# Redesigning a nanobody against a phosphopantetheine-binding protein

Our target was a phosphopantetheine-binding protein from Actinomycetes: MSTENHLRQDSAEEAEGTPWPVEFERLLRRHCRFVAATDPIEPDAPMVALGLDSLATLVMILEIEATFSVAFPDAMLAGEQDSARGLWSLVSRLTAEQRSDPR

Here is the starting nanobody, numbered sequentially along its chain: DVQLVESGGGLVQAGGSLGLSCAASGTISNFFQMGWYRQAPGKQREMVATSILGGSENYADSAKGRFTISRDNAKNTVYLQMNSLKPEDTAVYYCNYIQIISLGNFQRYWGQGTQVTVSS

Every structure and change in binding described here was predicted by computer, and none was measured at the bench.

## Ile101Val and Asn105Ser

We began in the binder's CDR3, with two residues that had no steady hold on the target. For this variant, the predicted affinity held about steady. Neither replacement made lasting contact, which probably explains the tolerance, and the starting design remained our baseline.

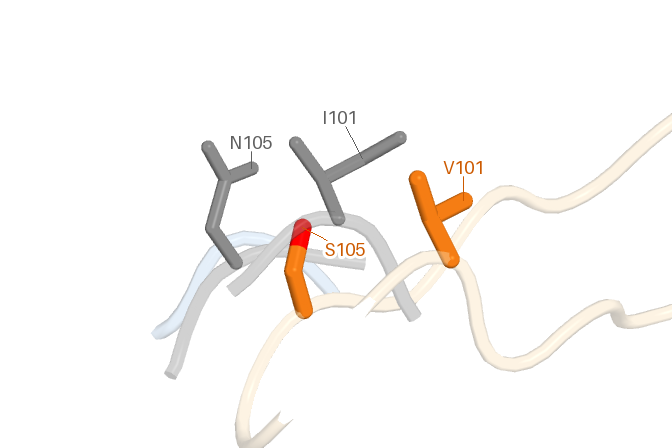
Ile101Val and Asn105Ser, with no target residue near enough to draw; close-ups show old side chains gray, new ones orange and target residues blue. The close-ups each come from a single predicted structure, whose polar contacts are dashed; only those that persist from model to model count as bonds in the text.

## Ile100Val and Gly104Phe

In the same loop, Ile100 rested against target Leu58, while Gly104 grazed target Ser54 and Leu77 through Gly79. This pair came out as affinity-reducing in the prediction and was dropped. Phe104 reached a broad patch including target Met47, Leu52 and Ile61, but Val100 only brushed target Ser54 and Leu58. The shorter side chain may have cost more than the ring gained.

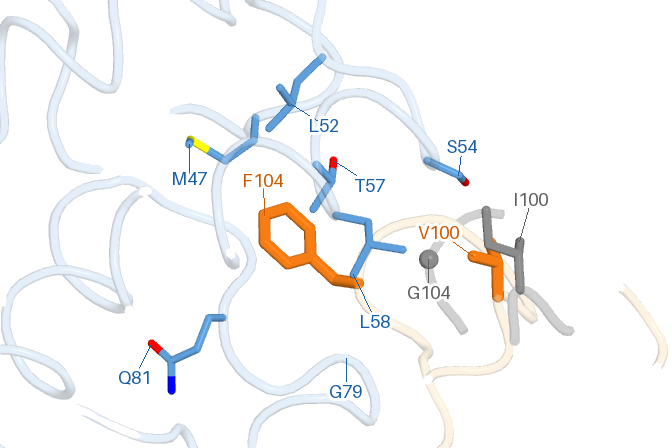
Ile100Val and Gly104Phe near target Met47, Leu52 and Leu58, with the old binder overlaid on the new pose.

## Phe32Leu and Leu103Phe

Phe32, in CDR1, covered target Leu55, Leu58 and Val59, and Leu103, in CDR3, met target Ser54. Against the target, this variant showed a computed loss in affinity, so we kept the baseline. Leu32 retained only target Leu55, while Phe103 moved to target Val48. Poorer hydrophobic coverage is a plausible cause, though either substitution could be responsible.

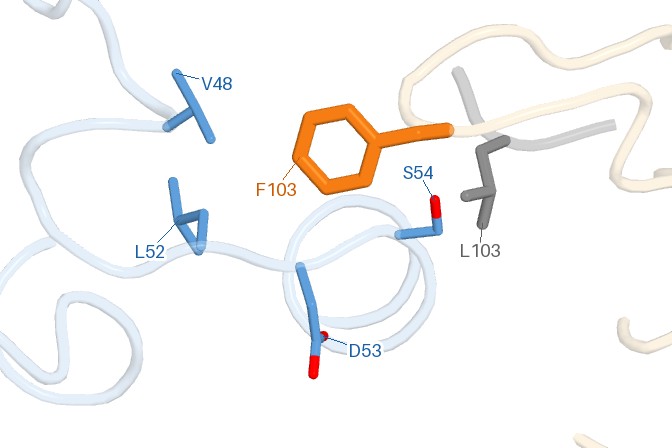
Leu103Phe beside target Val48, Leu52, Asp53 and Ser54.

## Asn58Ile and Gly104Phe

Asn58, in CDR2, skimmed target Leu62, Glu63 and Ala66, and Gly104 had only its glancing contacts. The predicted effect on binding was positive, and this became the baseline. Ile58 settled against target Leu62 and Glu63, binder Thr50 gained target Leu62, and Phe104 again filled the patch around target Met47. Burying more nonpolar surface probably helped, but we cannot divide the credit.

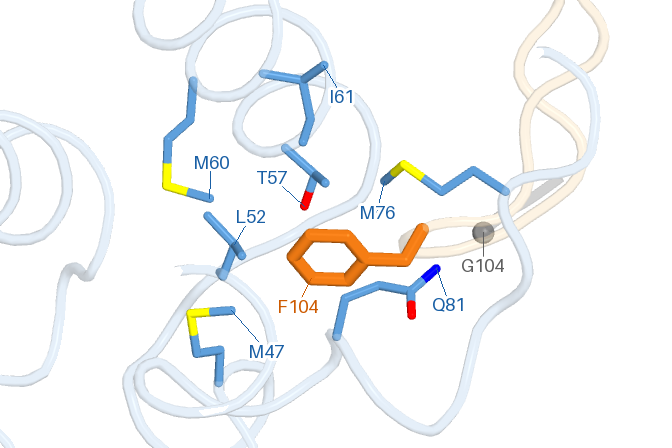
Gly104Phe among target Met47, Leu52, Thr57 and Ile61, with the old binder overlaid on the new pose.

## Leu103Asn and Phe104Asn

Leu103 now lay against target Val48, Leu52, Asp53 and Thr57, with Phe104 in its broad patch. Relative to the baseline, these substitutions likely made a tighter binder, by prediction, and both were carried forward. Asn103 just brushed target Ser54, and Asn104 formed a backbone hydrogen bond to it. A polar loop tip may suit that serine, but the contacts hardly explain a gain after so much packing was lost.

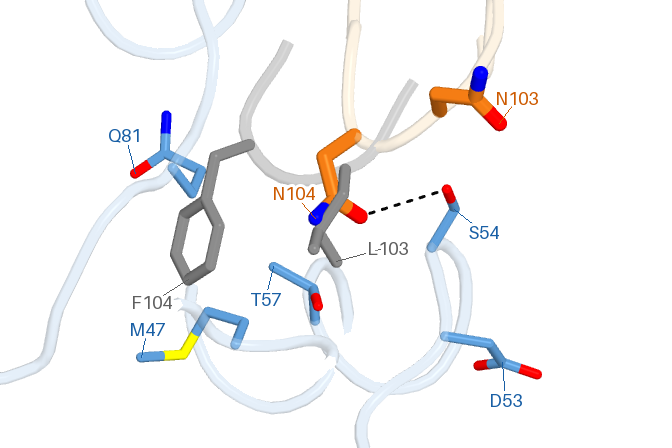
Leu103Asn and Phe104Asn near target Asp53, Ser54 and Thr57, with the old binder overlaid on the new pose.

## Gln33Val

Back in CDR1, Gln33 leaned on target Leu62. Swapping in valine left an about equally good binder in the model, and we kept glutamine. Val33 touched target Leu58 instead, apparently trading one leucine contact for another.

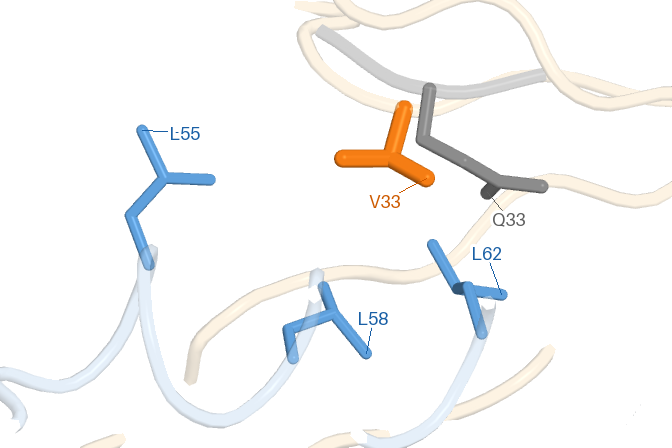
Gln33Val beside target Leu55, Leu58 and Leu62.

## Ile58His

The binder's Ile58, in CDR2, now sat against target Glu63. With histidine there, predicted affinity declined, so isoleucine stayed. His58 touched target Glu63 and Ala66, and binder Ile52 gained target Leu62. However, binder Thr50 lost that leucine, and binder Ile100 lost target Leu55 and Leu58. The polar ring may have shifted the fit across the interface.

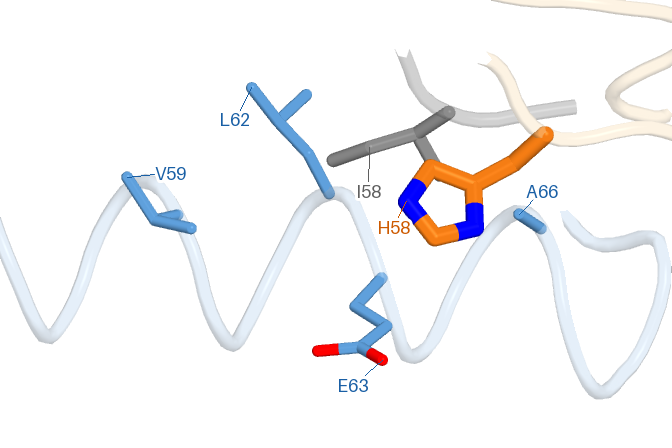
Ile58His near target Val59, Leu62, Glu63 and Ala66.

## Ile98Val and Phe106Leu

In CDR3, Ile98 met target Leu58. Phe106 spanned target Ser54, Thr57, Leu58, Ile61 and Leu77, and shared a backbone hydrogen bond with Leu77. The prediction marked this pair as strongly affinity-reducing, and it was discarded. No reliable binding arrangement emerged. Shrinking both side chains plausibly left the hydrophobic center underfilled.

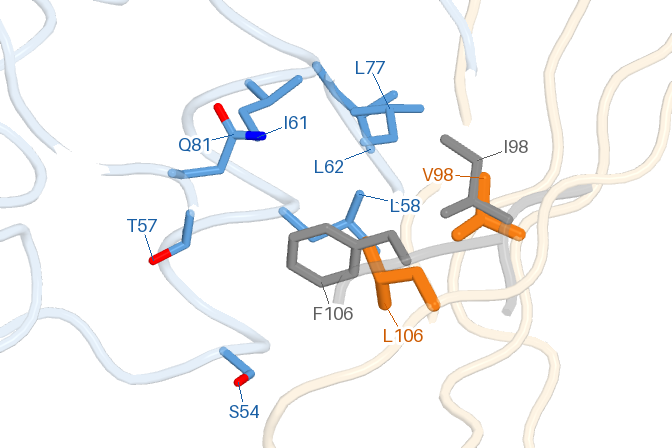
Ile98Val and Phe106Leu near target Leu58, Ile61 and Leu77, with the variant overlaid on the earlier design's pose.

## Arg108Lys

Arg108, late in CDR3, formed a salt bridge with target Glu65 and lay along target Asp74 and Leu77. The lysine variant showed essentially no change in computed affinity and was not adopted. Lys108 paired with target Asp74 instead, and binder Phe106 lost its backbone bond to target Leu77. The particular bridge to Glu65 therefore seemed dispensable.

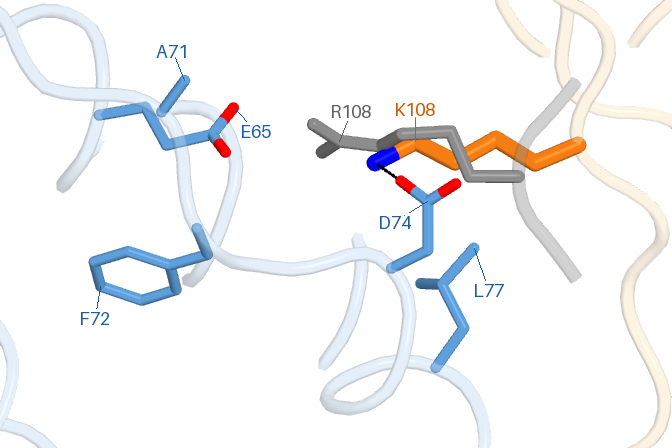
Arg108Lys near target Glu65, Asp74 and Leu77.

## Ser102Gly

Ser102, in CDR3, made only slight contact with target Ser54. The predicted effect of glycine was roughly neutral, and the baseline stood. Gly102 grazed the same residue, suggesting that the hydroxyl had contributed little.

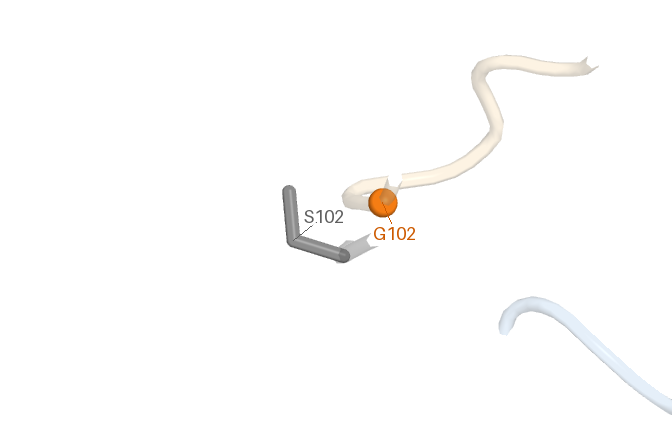
Ser102Gly, with no target residue near enough to draw.

## Ile52Tyr

Ile52, in CDR2, rested on target Val59. Tyrosine likely made a far looser binder than the baseline, according to the model, and was set aside. Tyr52 moved onto target Leu62, and binder Ile58 and Ile98 picked up target Ala66 and Leu62, respectively. Binder Thr50 and Ile100 lost the same leucine contacts as with His58. Perhaps the bulky ring pushed the nanobody out of register.

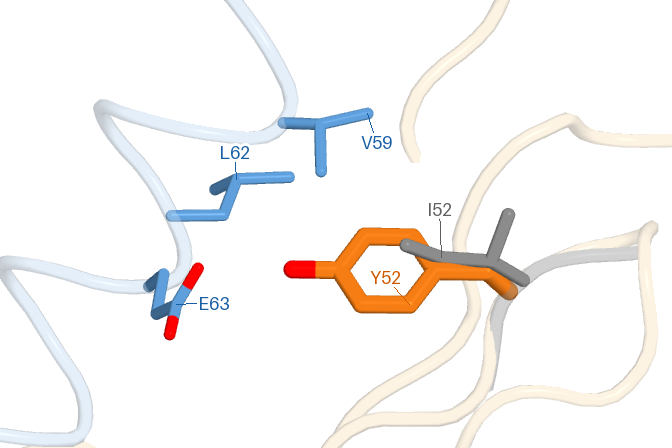
Ile52Tyr beside target Val59, Leu62 and Glu63.

## Thr50Arg and Ile100Trp

Thr50, in CDR2, touched target Leu62, and Ile100, in CDR3, touched target Leu55 and Leu58. Swapping in this pair left a much weaker binder in the prediction, so neither was kept. The model could not place the nanobody with confidence. A charge against leucine, an oversized ring, or both may have spoiled the fit.

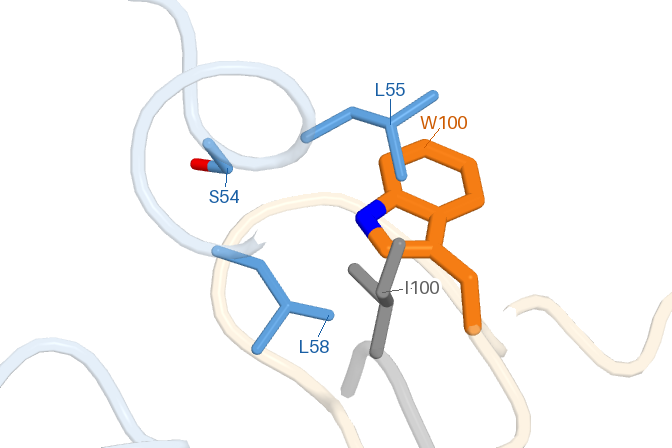
Ile100Trp beside target Ser54, Leu55 and Leu58.

## Phe32Leu and Gln33Arg

In CDR1, Phe32 now contacted target Leu55, and Gln33 contacted target Leu62. For this variant, computed affinity fell steeply, and the baseline stayed. The complex was too uncertain for us to read its contacts. Arginine may be unwelcome among these leucines. Leu32 had also appeared in an earlier losing design, though never alone.

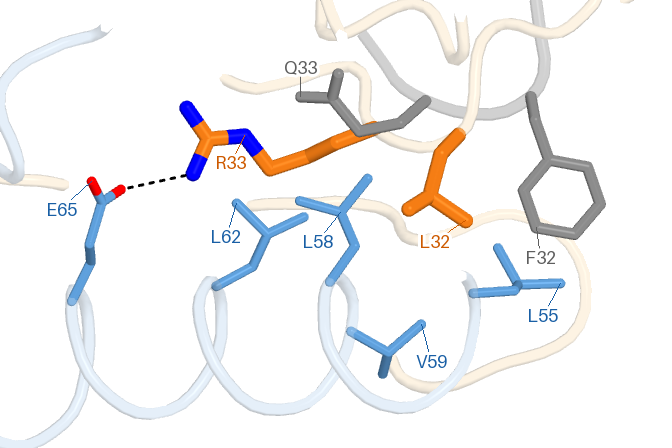
Phe32Leu and Gln33Arg near target Leu55, Leu58, Val59 and Leu62.

## Ile98Pro

Ile98, early in CDR3, sat against target Leu58. Proline was predicted to be affinity-reducing and was dropped. Pro98 still touched that leucine, so contacts do not explain the loss. Its constrained backbone and missing amide hydrogen may have disturbed the base of the loop.

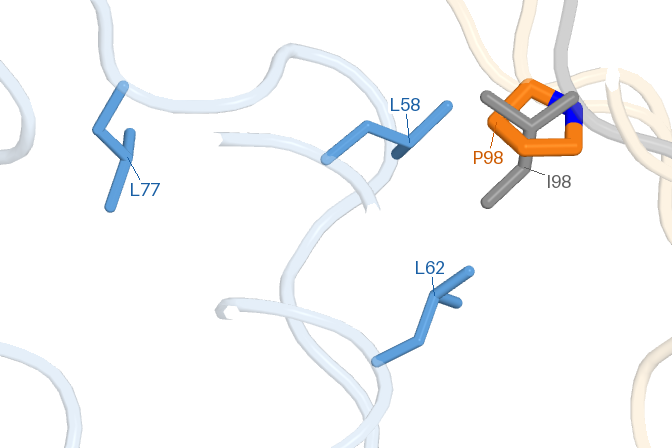
Ile98Pro near target Leu58, Leu62 and Leu77.

## Arg108Leu

We returned to Arg108, with its bridge to target Glu65 and its contacts with target Asp74 and Leu77. The leucine variant showed a predicted gain in affinity and became the baseline. Leu108 gave up the bridge but nestled against target Asp74, Leu77 and Ala78. Binder Phe106 gained target Leu55 while losing Thr57 and the backbone bond to Leu77, and binder Ile100 lost target Leu58. Since lysine had been neutral, nonpolar packing seemed more valuable here than positive charge.

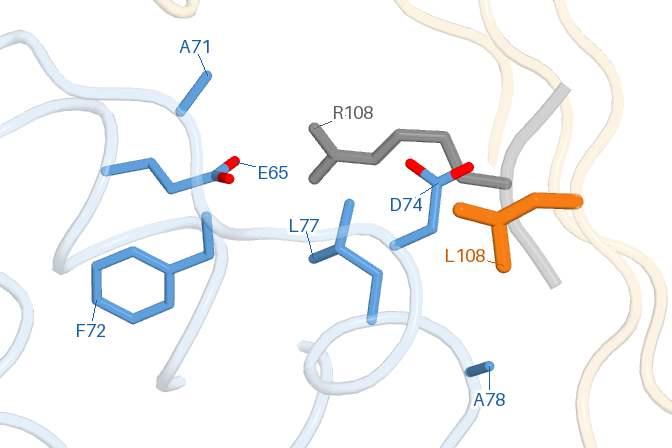
Arg108Leu near target Glu65, Asp74, Leu77 and Ala78.

## Phe31Ile and Asn104Phe

Phe31, in CDR1, had no steady target contact, and Asn104, in CDR3, made its backbone bond to target Ser54. The modelled effect on binding was about neutral, so the baseline stood. Ile31 also stayed clear. Phe104 kept the bond and added contacts including target Val48, Thr57 and Gln81. Binder Gln33 gained target Leu62, but binder Asn103 lost a hydrogen bond to target Ser54. Those changes may have cancelled out.

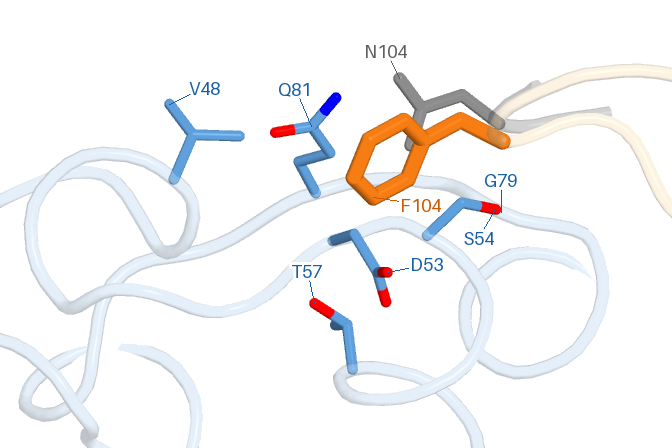
Asn104Phe near target Val48, Ser54, Thr57 and Gln81.

## What this target wants from a binder

The best design carried Asn58Ile, Leu103Asn, Gly104Asn and Arg108Leu. Its interface was modelled with confidence, and it was predicted to bind far better than the start.

Here is its sequence: DVQLVESGGGLVQAGGSLGLSCAASGTISNFFQMGWYRQAPGKQREMVATSILGGSEIYADSAKGRFTISRDNAKNTVYLQMNSLKPEDTAVYYCNYIQIISNNNFQLYWGQGTQVTVSS

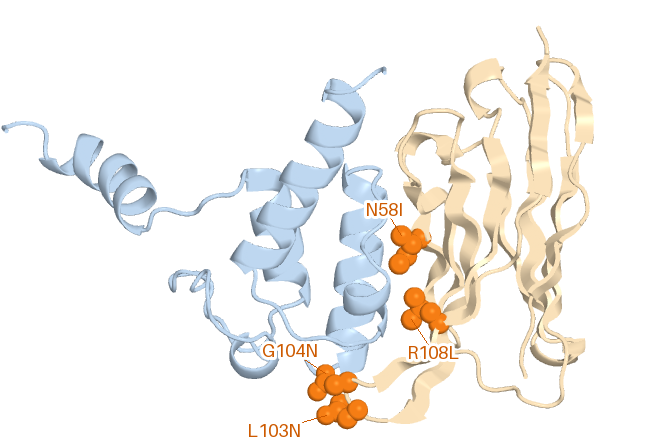
The final complex, with the target pale blue, the binder pale orange and side chains that differ from the start as orange spheres.

So what did the predictions favor? Above all, they favored close nonpolar cover of the target helix bearing Leu55, Leu58, Val59 and Leu62. The binder supplied this with aromatic Phe32 and Phe106, branched Ile98 and Ile100, and compact Thr50. On either side, they favored the binder's aliphatic Ile58 against target Glu63, and its Leu108 against target Asp74, Leu77 and Ala78.

Polar contacts framed that center. Binder Asn103 and Asn104 hydrogen-bonded to target Ser54, although position 104 also tolerated phenylalanine. In the framework, which was never varied, Tyr37 and Trp110 hydrogen-bonded to target Glu65 and Asp74, respectively, while Arg45 and Met47 added packing.

The predictions argued against tyrosine at binder position 52, histidine at 58 and proline at 98. On evidence from paired substitutions only, they also disfavored shrinking the central hydrophobic side chains or putting arginine or tryptophan against the target's leucines. More contacts alone did not reliably improve predicted binding.